The target is a DUF1905 domain-containing protein from Sphingomonadaceae: MARATRSAGGRARLHAPDPADGFAGGEPLAHDSAEAPSFVPMPPAITFTVTPRFDGDMSAIPIGFDQRAVFGMARPPVVVTINGYSYRSTIAIMRGETFVPLRRSHRKAAGVISGQAYDVTLALDTAPRTVDLPDDLAAALDTVGARAGWDALSFTTRREHVETIAAAKRPETRDKRVSAAVAAASR

The starting design is a 69-residue minibinder: MSRRVREALDELYDEVEDFLDANLRYSDEEIARAGIRIALQRLGEDEIRDLSEFYRQIKRYLRRLRRER

Predicted structure:
């Protein structure tokens, strides 16, 4: 009888946090004792193999492990890595099912197709959600000195401005939308 | 509503969009309750003193998004 090396189910394998791996710019602070080396621990992560659920237009990554044991909470914010593509999401529990949403834009960008299994990594997301600032909006905010006012806007307001700017097809329309965002940031 | 609670609500709006963009068939009430559980997990009960208003704001946002899709 062949021994299976997939005892944890080949569906999931817990990443032990390795304080030395993959973390740049770490704080030289020892957590254990004054003699310990200084480094910043990696956030909890797990890698597992799964076939994402496609049900018509719906898609999700089913969770077959105890996420509370891995992340310390039932609905952790996570960075998802699938097929070489990464996005931010949250583990959800709905109608007794545990999963991560796989929105259409993300599955298309990742090239995820129905019926295929992927190695998925979920890592605890410890960073606040941010809105990437387009270069021209950043420059316009800096020129007027409105960067602090922009940072004081809500996440939703900042995201809507950036999305509206990105959707402009004509340079004149884009410039007007940049000006509107600067005005909102200026009061 | 406090600044910390407003920021948490803003962060949760992206999760709401993930549900709709994934085309999952959950009611506004189910999604809003999930949002409340996430917020309580992250902020604690004392920071979310008016859960009814928090719930109503998520539902209002969901209705807007559904009309726009």
């Amino acid at each position: 009888m062949a021994r299976a090396t997939r005892s944890a189910g080949g569906r999931a394998r817990l990443h032990a946090p390795d304080p030395a791996d993959g973390f740049a710019g770490g704080e030289p602070l020892a957590h254990d004792s004054a003699e310990a080396p200084s480094f910043v621990p990696m956030p909890p992560a797990i890698t597992f193999t799964v076939t994402p659920r496609f049900d018509g237009d719906m898609s999700a990554i089913p969770i077959g492990f105890d996420q509370r044991a891995v992340f310390g909470m039932a609905r952790p914010p996570v960075v998802v890595t699938i097929n070489g593509y990464s996005y931010r999401s949250t583990i959800a529990i709905m109608r007794g099912e545990t999963f991560v949403p796989l929105r259409r834009s993300h599955r298309k960008a990742a090239g995820v197709i129905s019926g295929q299994a992927y190695d998925v990594t979920l890592a605890l997301d410890t960073a606040p959600r941010t809105v990437d600032l387009p270069d021209d909006l950043a420059a316009a905010l800096d020129t007027v000195g409105a960067r602090a006012g922009w940072d004081a806007l809500s996440f939703t307001t900042r995201r809507e401005h950036v999305e509206t700017i990105a959707a402009a097809k004509r340079p004149e329309t884009r410039d007007k939308r940049v000006s509107a965002a600067v005005a909102a940031a200026s009061r | 509503m406090s600044r910390r609670v407003r920021e948490a609500l803003d962060e949760l709006y992206d999760e709401v969009e993930d549900f709709l963009d994934a085309n999952l068939r959950y009611s506004d009430e189910e999604i809003a309750r999930a949002g409340i559980r996430i917020a309580l997990q992250r902020l604690g009960e004392d920071e979310i003193r008016d859960l009814s208003e928090f719930y109503r704001q998520i539902k209002r946002y969901l209705r807007r998004l559904r009309r726009e899709r």

The site combines strands, loops and a helical patch of the target. The binder's first helix lays acidic side chains against target R103, R129 and R159. Binder F19 and the following loop cover a hydrophobic surface around target M58, M94, F99 and P101, while the second helix rests on target R75. All structures and binding effects described here are computed, not measured. Every change is made to the binder, starting from the running best.

Round 1 tries Y13E, replacing a first-helix tyrosine that grazes target T156. Per the model, binding moves sharply downward relative to the starting design. No reliable pose emerges. So light a contact hardly explains this, but the ring may support the binder's own fold, or another acid may be unwelcome on an already acidic helix.

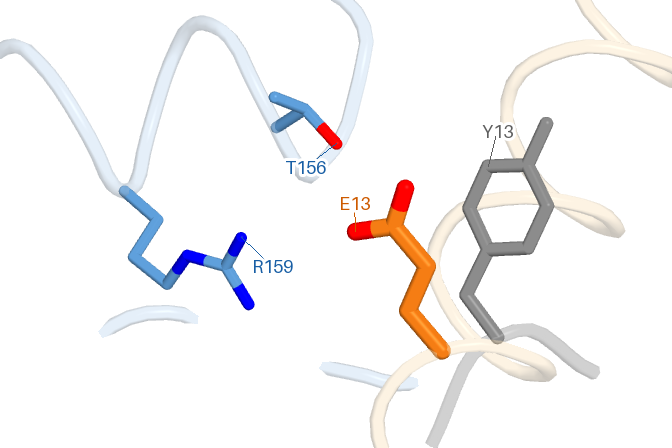
Y13E beside target T156 and R159, with the old side chain gray, the new one orange and target residues blue. These views use one predicted model apiece and draw its polar contacts as dashes; only those that persist from model to model count as bonds in the text.

Round 2 makes L24F in the loop, where leucine packs against target M58 and F99. Predicted affinity stands far below that of the running best. The model cannot place this variant with confidence. Perhaps the larger, rigid ring is hard to accommodate in this particular design.

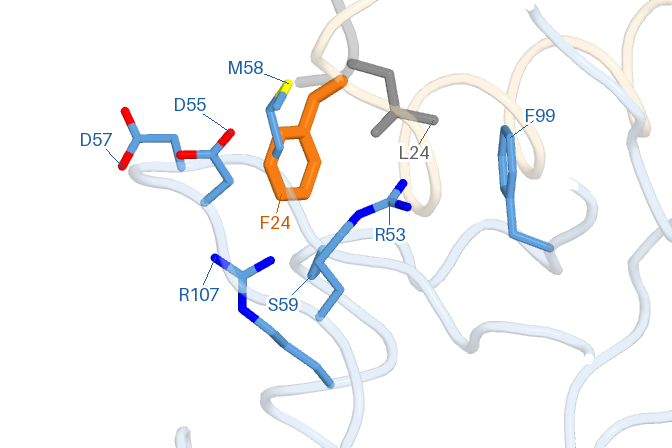
L24F with target D57, M58, S59 and F99.

For round 3, consider F19L, at a first-helix position touching target A92, M94, F99 and P101. It tends to improve predicted binding and is carried forward. Leucine keeps only M94 and F99, while binder R25 gains a salt bridge to target D55. A smaller hydrophobic side chain may let the neighboring loop settle better, even though it touches less itself.

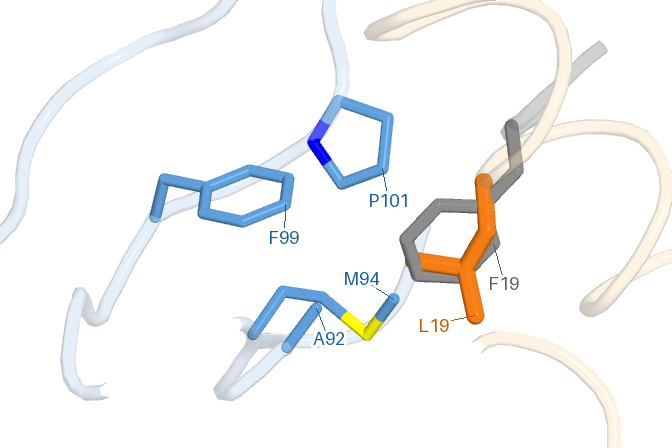
F19L with target A92, M94, F99 and P101.

Round 4 pairs N23G with R37A. Loop residue N23 brushes target M58, and second-helix R37 lies against target R75, positive beside positive. According to the prediction, this variant binds worse than the running best. G23 and A37 keep those contacts, but the pose shifts, and binder E11 and E15 lose hold of target R129. That loss may outweigh any relief from repulsion, though neither change can be blamed individually.

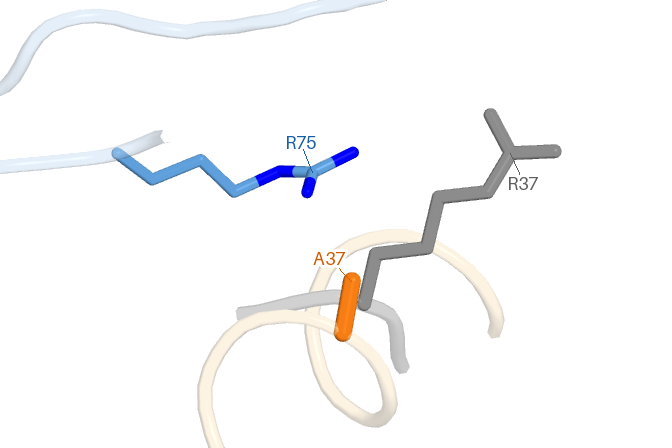
R37A beside target R75.

Round 5 tests E7Q, at a first-helix position with no lasting target contact. The model suggests that it leaves affinity higher than before, so Q7 stays. Glutamine makes no lasting contact either. Binder E15 now packs against target T90 and binder E30 packs less against target R95, but the contacts offer no clear explanation.

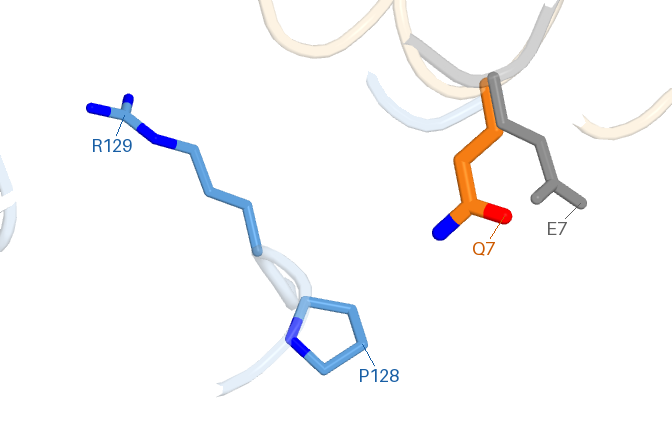
E7Q with target P128 and R129.

Round 6 introduces L65E in the third helix, where leucine has no consistent contact with the target. In the prediction, it appears to compromise binding severely. Glutamate finds no partner, and binder E15 loses its packing on target T90. A plausible cause is that a charge disrupts hydrophobic packing between the binder's own helices.

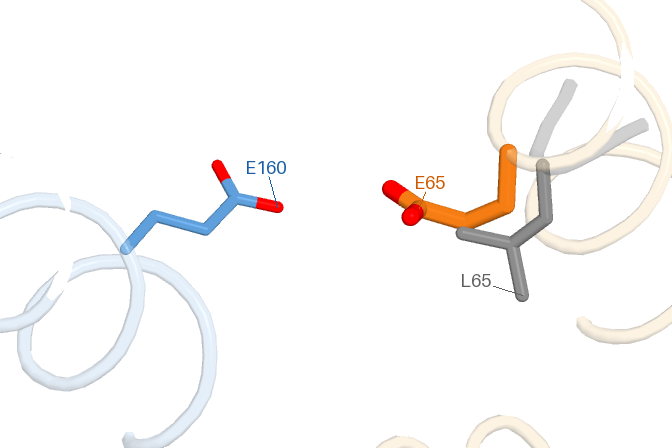
L65E with target E160.

Round 7 makes E15Q. This first-helix glutamate packs against target T90 and R129, hydrogen-bonding to the former and forming a salt bridge with the latter. Per the model, binding moves downward. Glutamine retains just the T90 packing, and a new salt bridge from binder D10 to target R158 does not rescue it. It seems to give up polar interactions without supplying a local replacement.

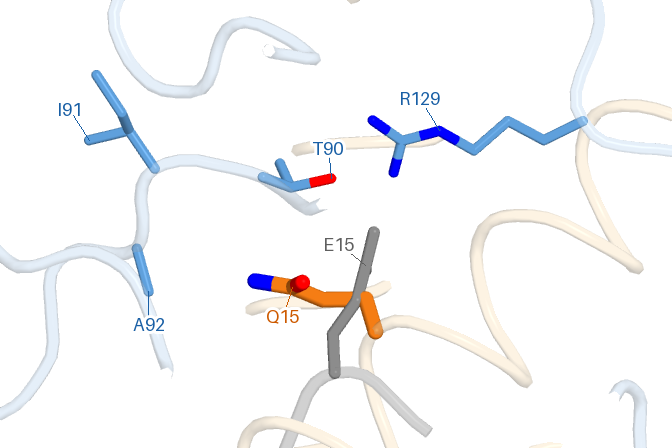
E15Q with target T90, A92 and R129.

Round 8 combines R37V and L40K in the second helix. R37 sits against the like-charged target R75, while L40 has no regular target partner. Computed affinity stands below that of the running best. Valine still packs on R75, and lysine engages nothing. Valine's poor helix propensity or the loss of leucine's hydrophobic packing could be responsible, but the pair cannot be disentangled.

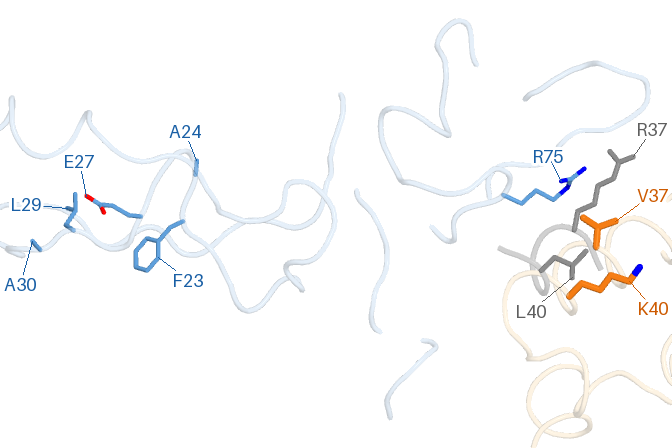
R37V and L40K with target F23, E27, L29 and R75.

Round 9 brings three second-helix changes: I31Q, R33Q and I38N. I31 grazes target M94, R33 has no stable contact, and I38 rests on target R75. Together they tend to worsen predicted binding greatly, and no trustworthy pose remains. Making two isoleucines polar may weaken both the fold and the interface, although no single change is isolated.

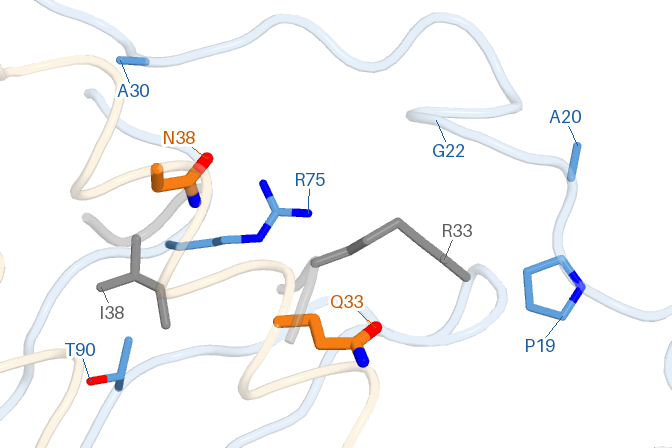
I38N and R33Q with target R75 and T90.

Round 10 joins E15H, R33A and R37A. E15 holds target T90 and R129, R33 has no settled partner, and R37 abuts target R75. According to the prediction, this variant binds better than the running best, and all three changes are kept. In a shifted pose, H15 packs on target T90 and A92, A37 still meets R75, and A33 remains free. Histidine may offer packing that glutamine could not, while removing arginines may ease repulsion from this arginine-rich site. The credit belongs to the set.

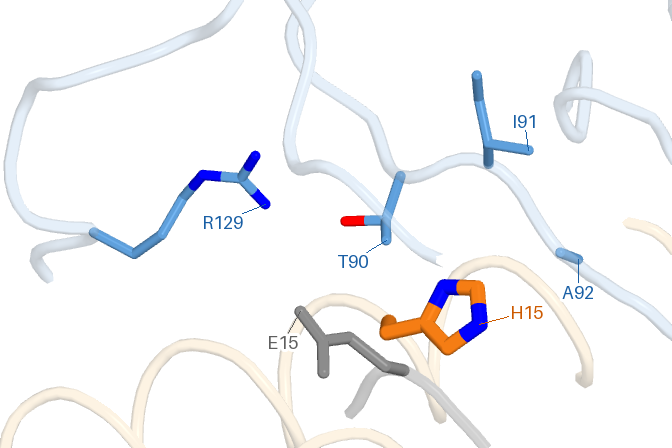
E15H with target T90, A92 and R129.

Round 11 reverses a first-helix charge with E11K, where glutamate lightly touches target P77 and R129. The model suggests that affinity ends up much lower than before. Lysine puts a positive charge near R129, and binder L24 loses contact with target M58. Repulsion is the likely cause, showing how a marginal contact can still constrain charge.

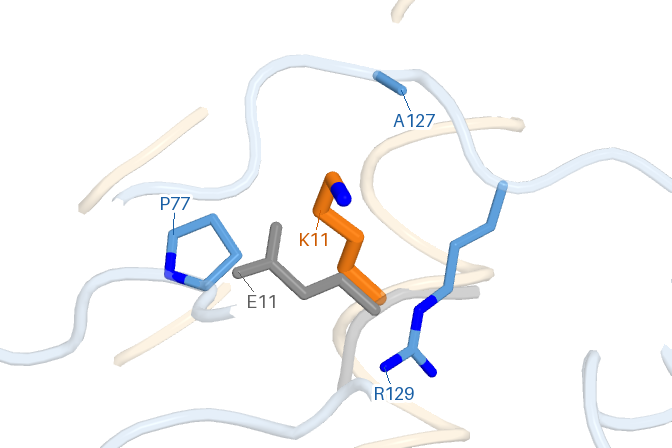
E11K with target P77, A127 and R129.

Round 12 revisits L24F in the current design, with leucine still against target M58 and F99. The change appears neutral for predicted binding and is not kept. The ring leaves F99 and lies along target R53, D55, M58, S59 and A60. The intervening changes may have given it room, since the same substitution was so costly in round 2.

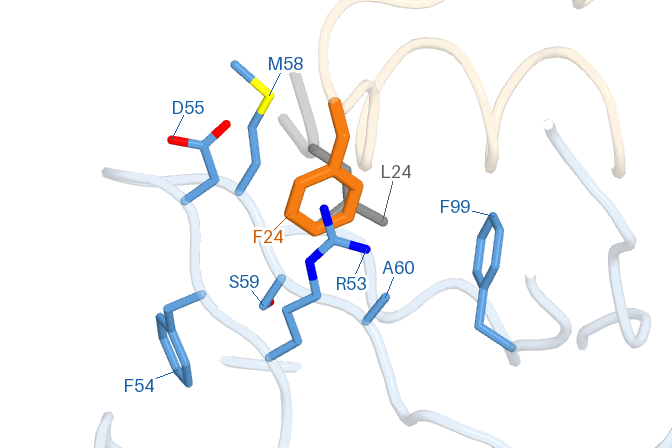
L24F with target R53, D55, M58, S59, A60 and F99.

Round 13 tries Y26F, removing the hydroxyl from a loop tyrosine that packs against target M94, R95 and F99. Per the model, binding moves neither appreciably up nor down, so tyrosine stays. Phenylalanine keeps all three partners, suggesting that the ring does the work.

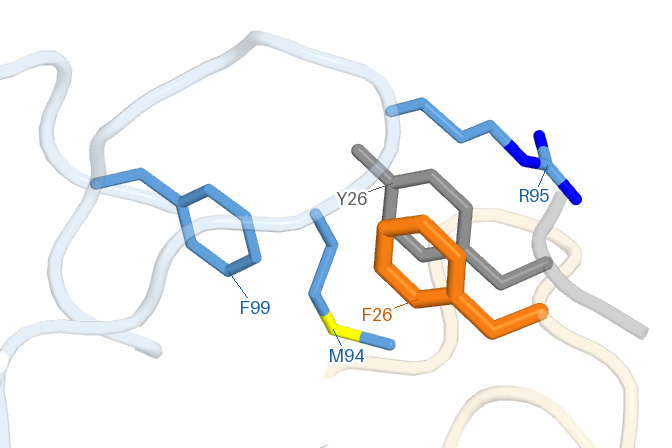
Y26F with target M94, R95 and F99.

Round 14 couples D14E with N23G. First-helix D14 now forms a salt bridge with target R129, and loop residue N23 packs on target M58. Predicted affinity stands above that of the running best, and both changes are adopted. E14 keeps the bridge and adds packing on R129 and target F155, while G23 skims target D57 and M58. Binder D10 and D21 gain hydrogen bonds to target T156 and R104, respectively. Glutamate's extra reach and glycine's backbone freedom could both help, though N23G also appeared in the less favorable pair of round 4.

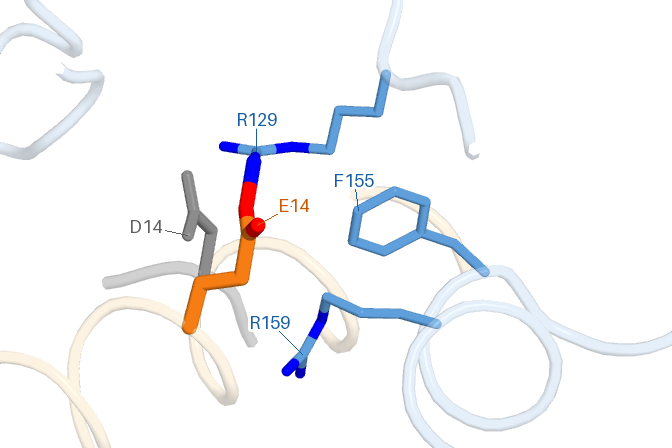
D14E with target R129, F155 and R159.

For round 15, consider Y61F. This third-helix tyrosine packs on target T156 and hydrogen-bonds to target E160. The change tends to worsen predicted binding. Phenylalanine touches target S154 instead, binder R64 loses its salt bridge to E160, and binder D10 and Y13 lose their contacts with T156. Unlike the hydroxyl of Y26, this one seems to anchor a local network.

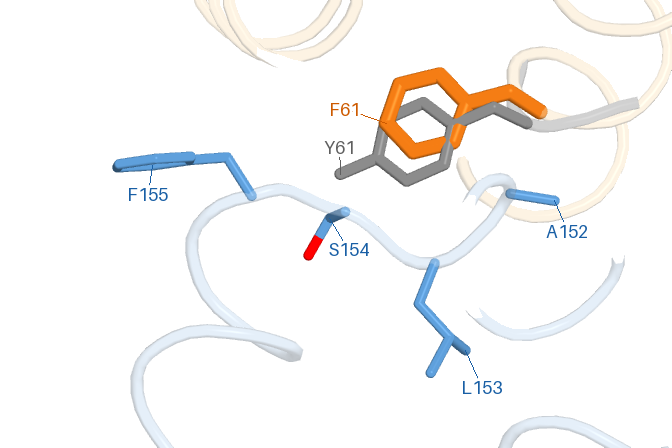
Y61F with target A152, L153, S154 and F155.

Round 16 returns to Y13E, with the tyrosine now packed against target T156. According to the prediction, the variant binds worse than the running best. Glutamate hydrogen-bonds to target S154 and T156, but binder D10 loses its own bond to T156. The new bonds apparently cannot replace the ring, consistent with round 1.

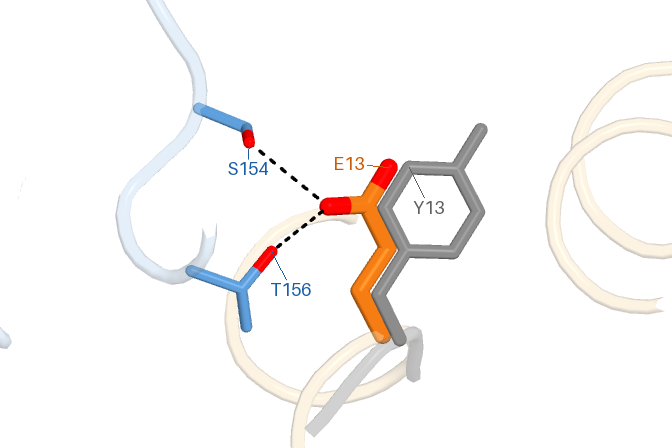
Y13E with target S154 and T156.

The best design overall comes from round 14 and carries E7Q, D14E, E15H, F19L, N23G, R33A and R37A. Its interface is modelled with confidence, and it is predicted to bind far better than the starting design.

Its sequence is: MSRRVRQALDELYEHVEDLLDAGLRYSDEEIAAAGIAIALQRLGEDEIRDLSEFYRQIKRYLRRLRRER

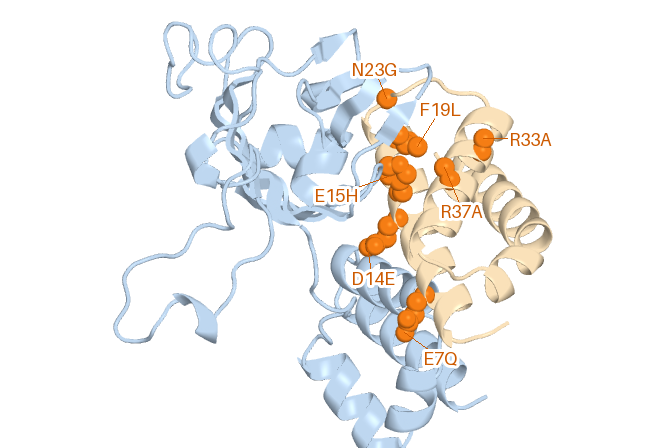
The final complex, with the target pale blue, the binder pale orange and side chains that differ from the start as orange spheres.

The predictions favor a first helix that answers the target's arginines with acids: binder E14 for target R129, and binder E17, D18 and D21 for target R103, with E17 also reaching R159. At the target's helical patch, they favor binder D10 and Y13 against T156, and the Y61 hydroxyl and R64 facing E160. The hydrophobic surface around target M58, M94 and F99 suits leucine at binder position 19, leucine at 24, where phenylalanine is at best neutral, and an aromatic ring at 26. Binder I38, Q41 and R42 hold the target's R75 loop. Neutral glutamine at binder position 7 is favored alone, whereas H15, G23, A33 and A37 have support only in combination.

The model disfavors lysine at binder position 11, glutamate at 13 or 65, glutamine at 15, phenylalanine at 61, and the tested combinations that make the second helix's hydrophobic residues polar.